User: The target is an SCP2 domain-containing protein.
Target sequence: MMGVFKDADQVYELIGGLFHELAENQVVVEKVAASGLLIRFAYTEPESEIWLDAREKDPNNVVIITGPAPDLTPEVEMSMKADIAHNFWLGNVNLMVALTRKQITAKGPIPKTMKLLPVIKPAYAMYRNMLAERGLSDMITKK
Starting minibinder: NEIEARRKILEKFIEEVGDDIDDLIDAIDFLIYNLEQLRDIYKEYEEENGEDDEEIRKEFKIEERFAIRAIRKLVKKIIEIKKKNQ

A model of the two together, with the target as the first chain:
């Protein structure tokens, strides 16, 4: 069955685009930078990956990588189907429930990642707005 | 069952937070955020599918109970750490 995204390039355009917009939000980027984390978001259906590199702890140098980064070893790895990631950024997926149901698999120091979630709350409206602005309102699915 | 699985995840979460007061406070903030998000998700579902979904209300009460228990454990940790650091 085909998922919400046409291909990995669309994952990068939409979810990667959201990450770039979040990096421009000063409150978000300062908290993410302070974490110092190197996080790999590994998706399937389509196979894709996005990296968030905050190891320098510098809000002006939080790096977003879309696609494979074979020379990096993640401190935190979050794995899920791309449709789960899509619904997460729509605000339709609660992380604790998704972990319980194994919709999301997490490796590494998970509390360090979870404490970032309250600060990224504005992302849900941003993602919905991005989809609407691109004429992709039919991707704005309900819970 | 899903209730027991969720309890185990919360217990692991509390164990992995450690004993730094700032991390414990951040964990409490996350648990509150998580419960508020669940409430909003469940309210939106009920509004779209009719009000009287008893199973959704039961699920939220379970999540609320676990969150409160976790928060109480974290607060107790903070209190004990502050006593030691006097």
């Amino acid at each position: 069955m085909m998922g919400v995204f046409k291909d990995a390039d669309q994952v990068y355009e939409l979810i990667g685009g959201l990450f770039h917009e979040l990096a421009e939000n000063q409150v978000v980027v300062e908290k993410v930078a302070a974490s110092g984390l190197l996080i790999r978001f590994a998706y399937t259906e389509p196979e894709s990956e996005i990296w968030l590199d905050a190891r320098e702890k510098d809000p002006n140098n939080v790096v977003i990588i879309t696609g494979p980064a074979p020379d990096l070893t993640p401190e935190v790895e979050m794995s899920m189907k791309a449709d789960i990631a899509h619904n997460f950024w729509l605000g339709n997926v609660n992380l604790m429930v998704a972990l319980t149901r194994k919709q999301i698999t997490a490796k590494g120091p998970i509390p360090k990642t979870m404490k970032l979630l309250p600060v990224i709350k504005p992302a849900y409206a941003m993602y919905r707005n991005m989809l609407a602005e691109r004429g992709l309102s039919d991707m704005i699915t309900k819970k | 069952n899903e209730i027991e699985a969720r309890r185990k995840i919360l217990e692991k979460f509390i164990e992995e937070v450690g004993d730094d007061i700032d991390d414990l406070i951040d964990a409490i903030d996350f648990l509150i955020y998580n419960l508020e998000q669940l409430r909003d998700i469940y309210k939106e579902y009920e509004e779209e599918n009719g009000e009287d979904d008893e199973e959704i209300r039961k699920e939220f009460k379970i999540e609320e109970r676990f969150a409160i228990r976790a928060i109480r454990k974290l607060v107790k940790k903070i209190i004990e750490i502050k006593k030691k650091n006097q």

Reply: All structures and effects on binding described here are computed predictions, not laboratory measurements.

User: What does L10P/D40P do in the first trial?

Reply: It is predicted to bind much more weakly than the starting design, which remains the parent. In the parent, L10 in the binder's first helix rests against target M96, while D40 in the second has no lasting target contact. The variant has no reliable pose. Proline lacks the backbone NH that a helix needs, so distorted helices are a likely cause.

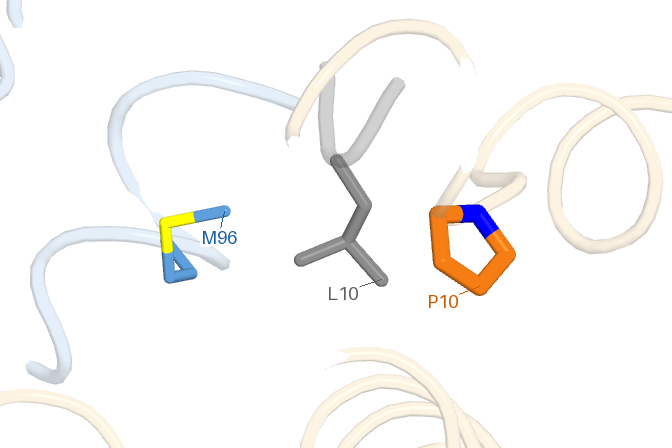
L10P near target M96, with the variant overlaid on the parent's pose, the old side chain gray, the new one orange and target residues blue. Throughout, dashed lines are the polar contacts of just the one model drawn; the text goes by what most predictions agree on, which may be fewer bonds.

User: What about N1S/I41F?

Reply: This pair is expected to bind far more weakly. Binder position 1 stays free of the target. I41 lies against the target's loop residues N92, V93, N94 and K143, and the larger F41 keeps these except V93. Farther away, binder E2 loses its salt bridge to target R101, and binder I9 leaves target M96 and L99. Neither replacement can be singled out.

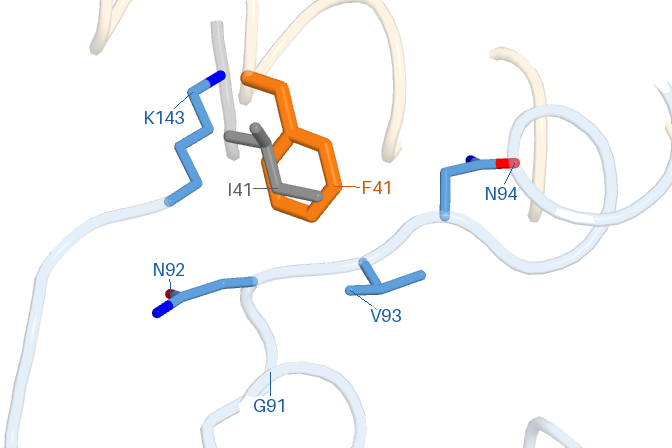
I41F beside target G91, N92, V93, N94 and K143.

User: How does A5S/E48T fare?

Reply: The prediction is that it binds more weakly. Binder A5 only grazes target T100, and E48 leans on target K142; neither new residue holds a contact. The pose shifts, forming new salt bridges to target R101, K121 and K143, but binder E2 and I9 lose the same contacts as in the previous trial. The added charge pairs apparently do not compensate.

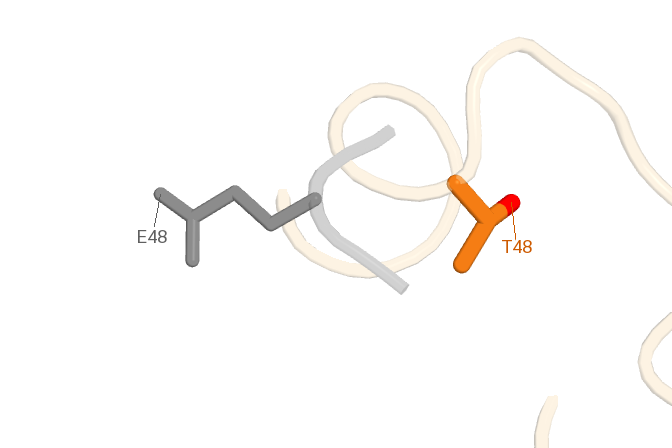
E48T, with the parent overlaid on the new pose and no target residue near enough to draw.

User: And I9F/N34L?

Reply: That variant is predicted to bind more weakly. Binder F9 keeps isoleucine's contacts with target L99 and T100 but misses M96, as binder F30 now does too. Binder L34 retains the backbone hydrogen bond to target N94 and touches M96, but cannot make asparagine's side-chain bond to N94. Both new residues are bulkier and may fit less well around M96.

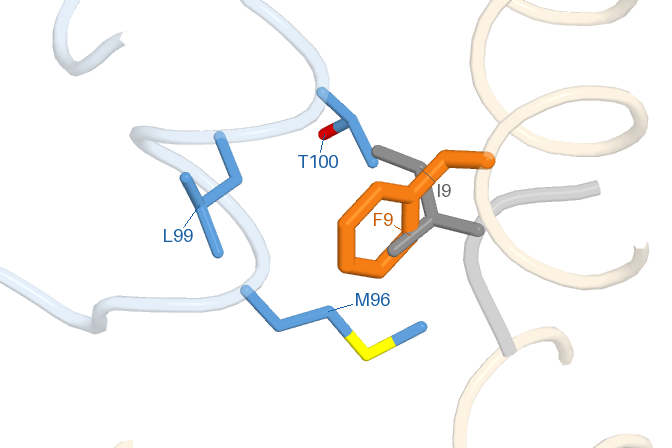
I9F with target M96, L99 and T100.

User: What happens with Q37M/E44N?

Reply: Here the binder is modelled to bind more weakly. Its Q37 hydrogen-bonds to target N94 and Y124, whereas M37 merely lies against them and G91. Binder position 44 goes from no stable contact to brushing target K143, and the salt bridge from binder D26 to target K31 disappears. Leaving the polar partners of Q37 without their bonds is a plausible cost.

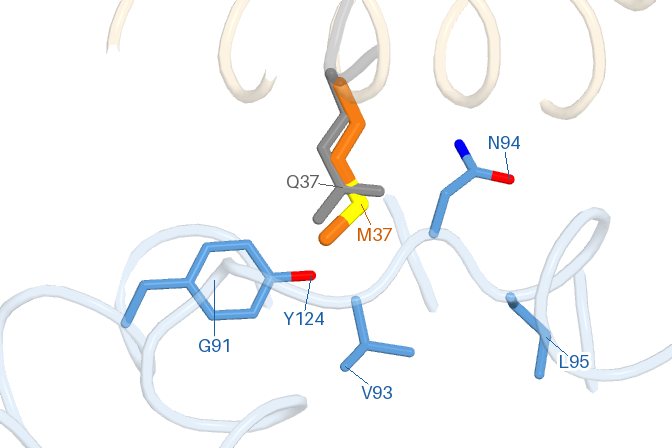
Q37M among target G91, V93, N94, L95 and Y124.

User: What comes of Y33M/E48W?

Reply: The pair is predicted to bind much more weakly. Binder Y33 covers target L117, P118 and K121 and hydrogen-bonds to Y124; M33 keeps only L117 and K121. Binder W48 touches target K142, as the glutamate does. A flexible methionine may cover this stretch of target helix less well than a flat ring, though the tryptophan could also contribute.

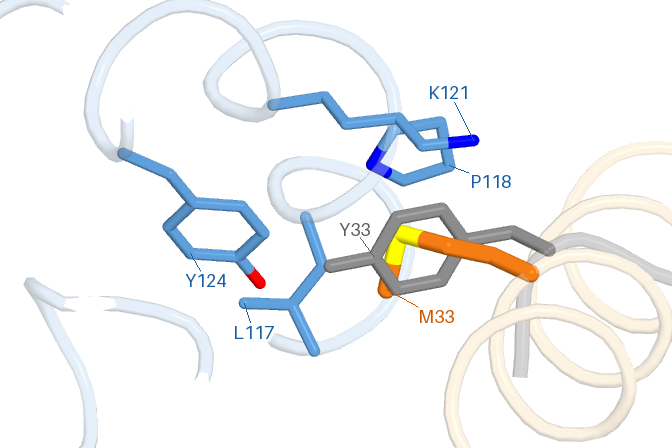
Y33M next to target L117, P118, K121 and Y124.

User: How about E2W/E48Y?

Reply: It is expected to bind about as tightly as the parent, which stays in place. Binder W2 still touches target T100 but gives up glutamate's contact and salt bridge with R101. Binder Y48 remains against target K142, while binder N34 loses its backbone bond to target N94. Neither glutamate seems essential, unless opposing effects cancel.

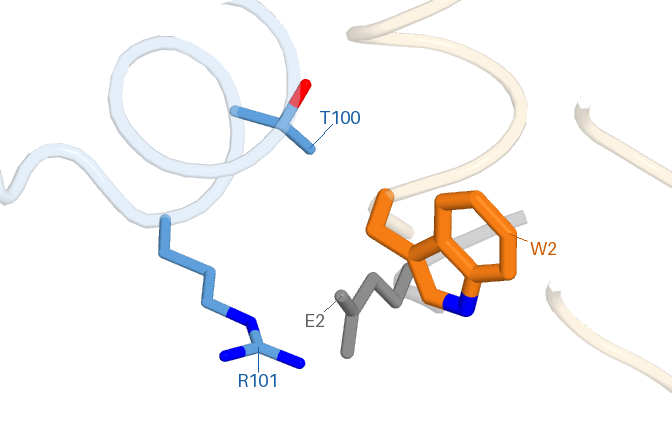
E2W beside target T100 and R101.

User: What is the result for D23S/E48L?

Reply: Predictions have it binding more weakly. Binder D23 forms a salt bridge with target K115, which the neutral S23 cannot replace, and binder D26 loses its bridge to target K31. Binder L48 still meets target K142. Since position 48 can lose its charge without a net penalty in the previous trial, the missing lysine pairings are the likelier explanation.

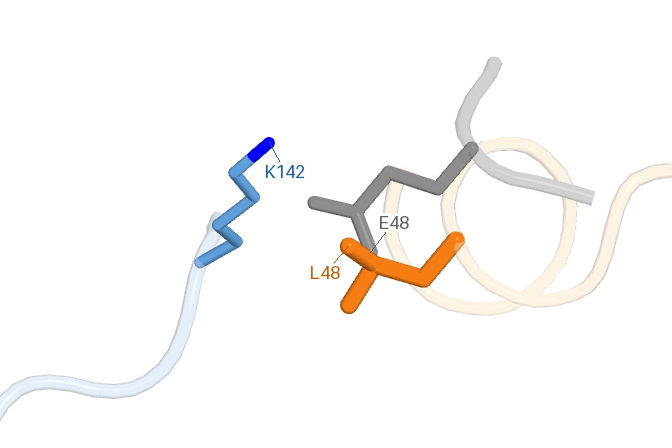
E48L with target K142.

User: And E16D/L38E?

Reply: This variant is predicted to bind more weakly. Binder position 16 touches target P111 with either acid. Binder L38 sits against target N94, but E38 only skims N94 and V97. Trading a nonpolar contact for a charge with no partner may be the cost, although aspartate is also less favorable in a helix than glutamate.

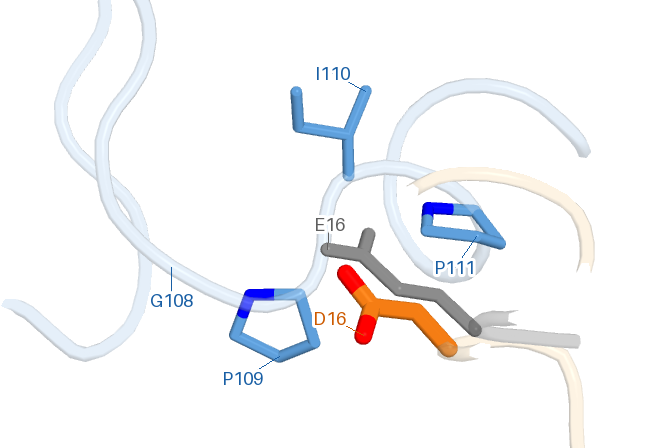
E16D near target G108, P109, I110 and P111.

User: What does L10R/V17I do?

Reply: By prediction, it binds more weakly. Binder R10 contacts target T100 in place of M96, and neighboring I9 also leaves M96, while the bridge from binder E2 to target R101 breaks. Binder I17 touches target P111 just as valine does. A charged arginine probably suits the methionine surface less well than leucine.

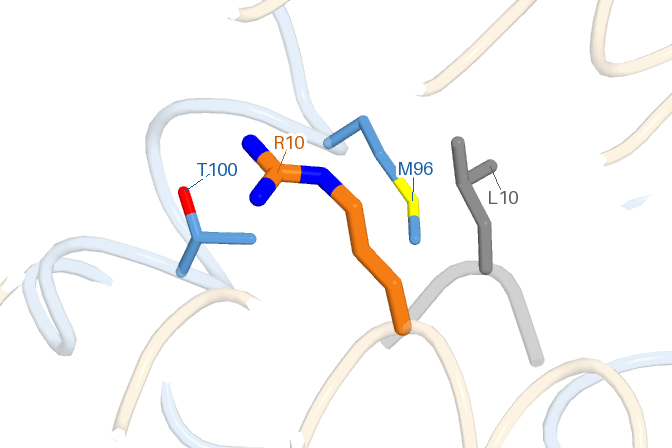
L10R with target M96 and T100.

User: How does N34S/I41F turn out?

Reply: It is predicted to bind far more tightly and becomes the parent. Binder S34 keeps the backbone bond to target N94 and the contact with M96, though not asparagine's side-chain bond. Binder F41 lies across target N92, V93 and N94 but leaves K143. The pose shifts: binder I9 trades target M96 and L99 for K102, binder F13 reaches target I110, and binder D26 reaches target P111.

I41F also appears in the second trial, with the opposite outcome, so its effect seems to depend on its partner. Perhaps the small serine lets the helix settle where the ring fits the loop, but N34S is never tried alone.

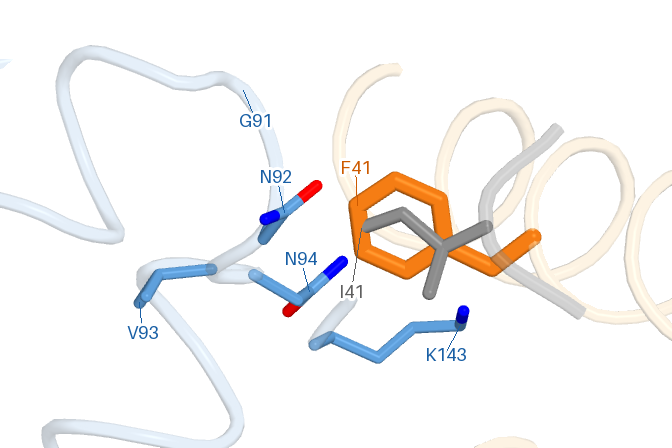
I41F against target G91, N92, V93, N94 and K143.

User: Starting from that parent, what about E59S/E63M?

Reply: The variant is expected to bind much more weakly. Both positions are in the binder's third helix. E59 forms a salt bridge with target R101, which S59 scarcely reaches. E63 touches target V97, while M63 spreads onto M96 and T100 as well, and binder L10 loses M96. The missing bridge may matter, as may methionine crowding out the leucine.

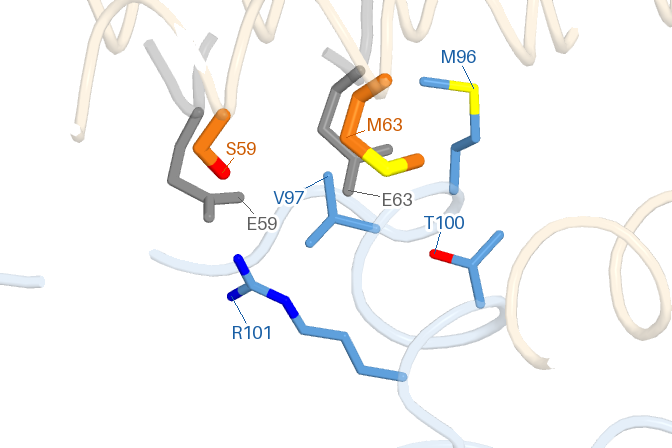
E63M and E59S with target M96, V97, T100 and R101.

User: What happens with F13I/F30Y?

Reply: These replacements are predicted to make it bind far more weakly. Binder F13 contacts target L99 and I110, whereas I13 meets P111 and M114. Binder F30 nestles among target L95, M96, M114 and L117, and Y30 loses L95. A hydroxyl is probably unwelcome in so hydrophobic a patch, and the loss of the ring at 13 may add to the penalty.

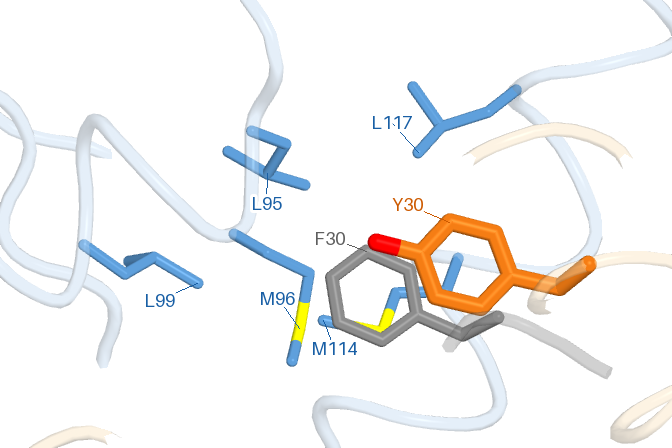
F30Y among target L95, M96, L99, M114 and L117.

User: And D26E/E63Y?

Reply: It is modelled to bind much more weakly. In the parent, binder D26 rests on target P111 and K115, and binder E63 on target V97. The variant has no dependable pose, so its contacts cannot explain the result. Both side chains grow, which makes crowding one possibility.

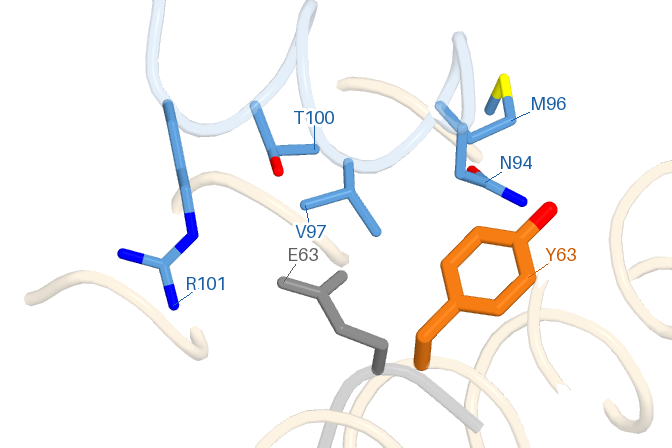
E63Y near target N94, M96, V97, T100 and R101.

User: How does V17F/L31V fare?

Reply: The prediction is that it binds far more weakly. In the parent, binder V17 touches target P111 and binder L31 touches target M96. Again the variant's pose is too uncertain to read. Phenylalanine may be too large at 17, or the shorter, branched valine at 31 may support the helix and the M96 contact less well.

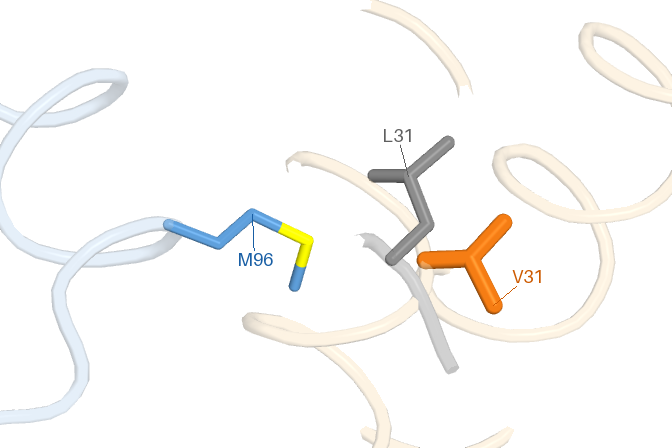
L31V near target M96, with the variant overlaid on the parent's pose.

User: What comes of R6Y/I9T?

Reply: This pair is predicted to bind more tightly, and it is carried forward as the parent. Binder R6 touches target T100 but puts a positive charge close to target R101; the neutral Y6 lies against V97 instead. Binder T9 exchanges isoleucine's contacts with target T100 and K102 for a hydrogen bond to T100.

Binder E2 regains its bridge to target R101, and binder F13 picks up target M96 while leaving I110, although binder L31 loses M96. Relieved repulsion and the new hydrogen bond are both plausible contributors.

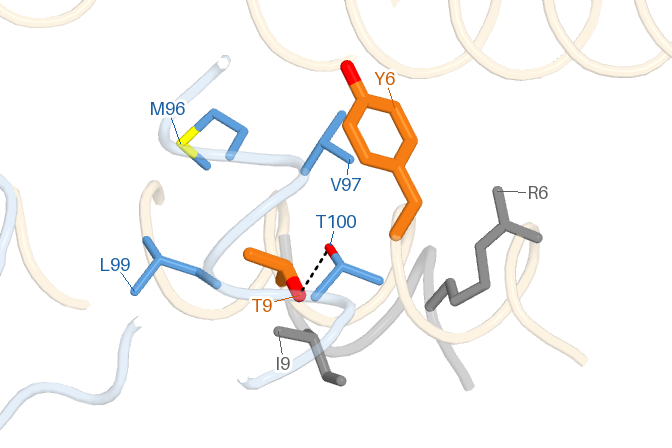
I9T and R6Y with target M96, V97, L99 and T100, with the earlier binder overlaid on the new pose.

User: What does E16Q/Y33F do?

Reply: It is expected to bind about as tightly as the parent, which is retained. Binder Q16 keeps the contact with target P111 and adds a hydrogen bond to the backbone of I110. Binder F33 stays on target L117 and K121 and touches Y124 instead of hydrogen-bonding to it. Taken with the methionine variant, this suggests that the ring matters more than its hydroxyl, though the new bond at 16 could mask a loss.

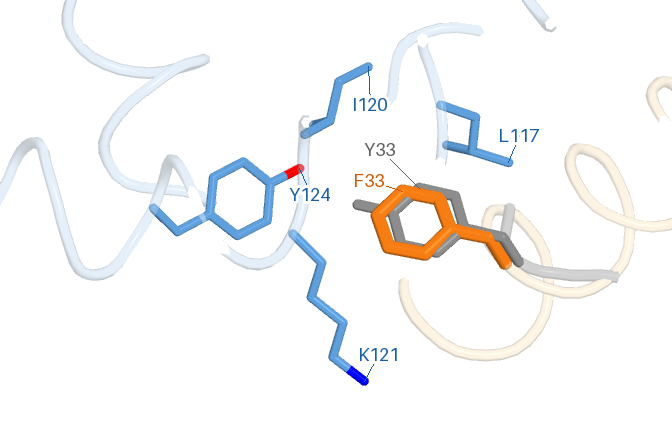
Y33F beside target L117, I120, K121 and Y124.

User: Which design is best overall, and what does this target want from a binder?

Reply: The best carries R6Y/I9T/N34S/I41F. It is predicted to bind far more tightly than the start, with a confidently modelled interface.
Final sequence: NEIEAYRKTLEKFIEEVGDDIDDLIDAIDFLIYSLEQLRDFYKEYEEENGEDDEEIRKEFKIEERFAIRAIRKLVKKIIEIKKKNQ

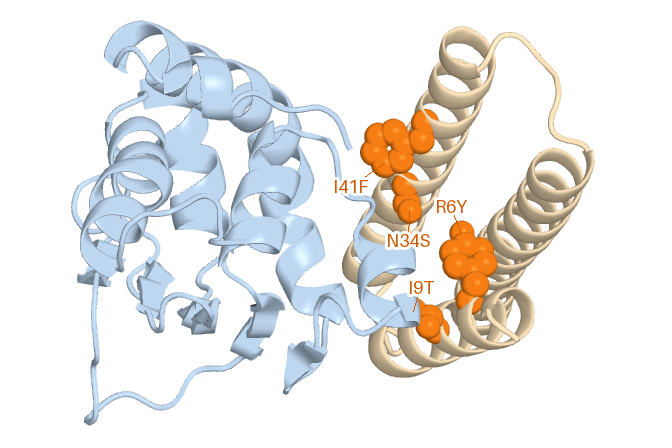
The final complex, with the target pale blue, the binder pale orange and side chains that differ from the start as orange spheres.

Because the replacements come in pairs, preferences at single positions are inferences. The predictions favor a hydrophobic center, with binder F13 and F30 against target M96 and M114, F30 also reaching L95 and L117, and a modestly sized V17 on target P111. Binder position 33 appears to need an aromatic ring over target L117 and K121.

At the target's loop around N94, they favor a small serine at binder 34 together with phenylalanine at 41, plus Q37 to hydrogen-bond with target N94 and Y124. Near target V97, T100 and R101, they favor a neutral tyrosine at binder 6 with a hydrogen-bonding threonine at 9. Binder E2, E44 and E48 pair with target R101, K143 and K142 at the edges, though positions 2 and 48 seem to tolerate some change.

The predictions disfavor prolines within the helices, a positive charge beside target R101, charges in place of binder L10 or L38, a hydroxyl on binder F30, and bulky replacements for binder E63.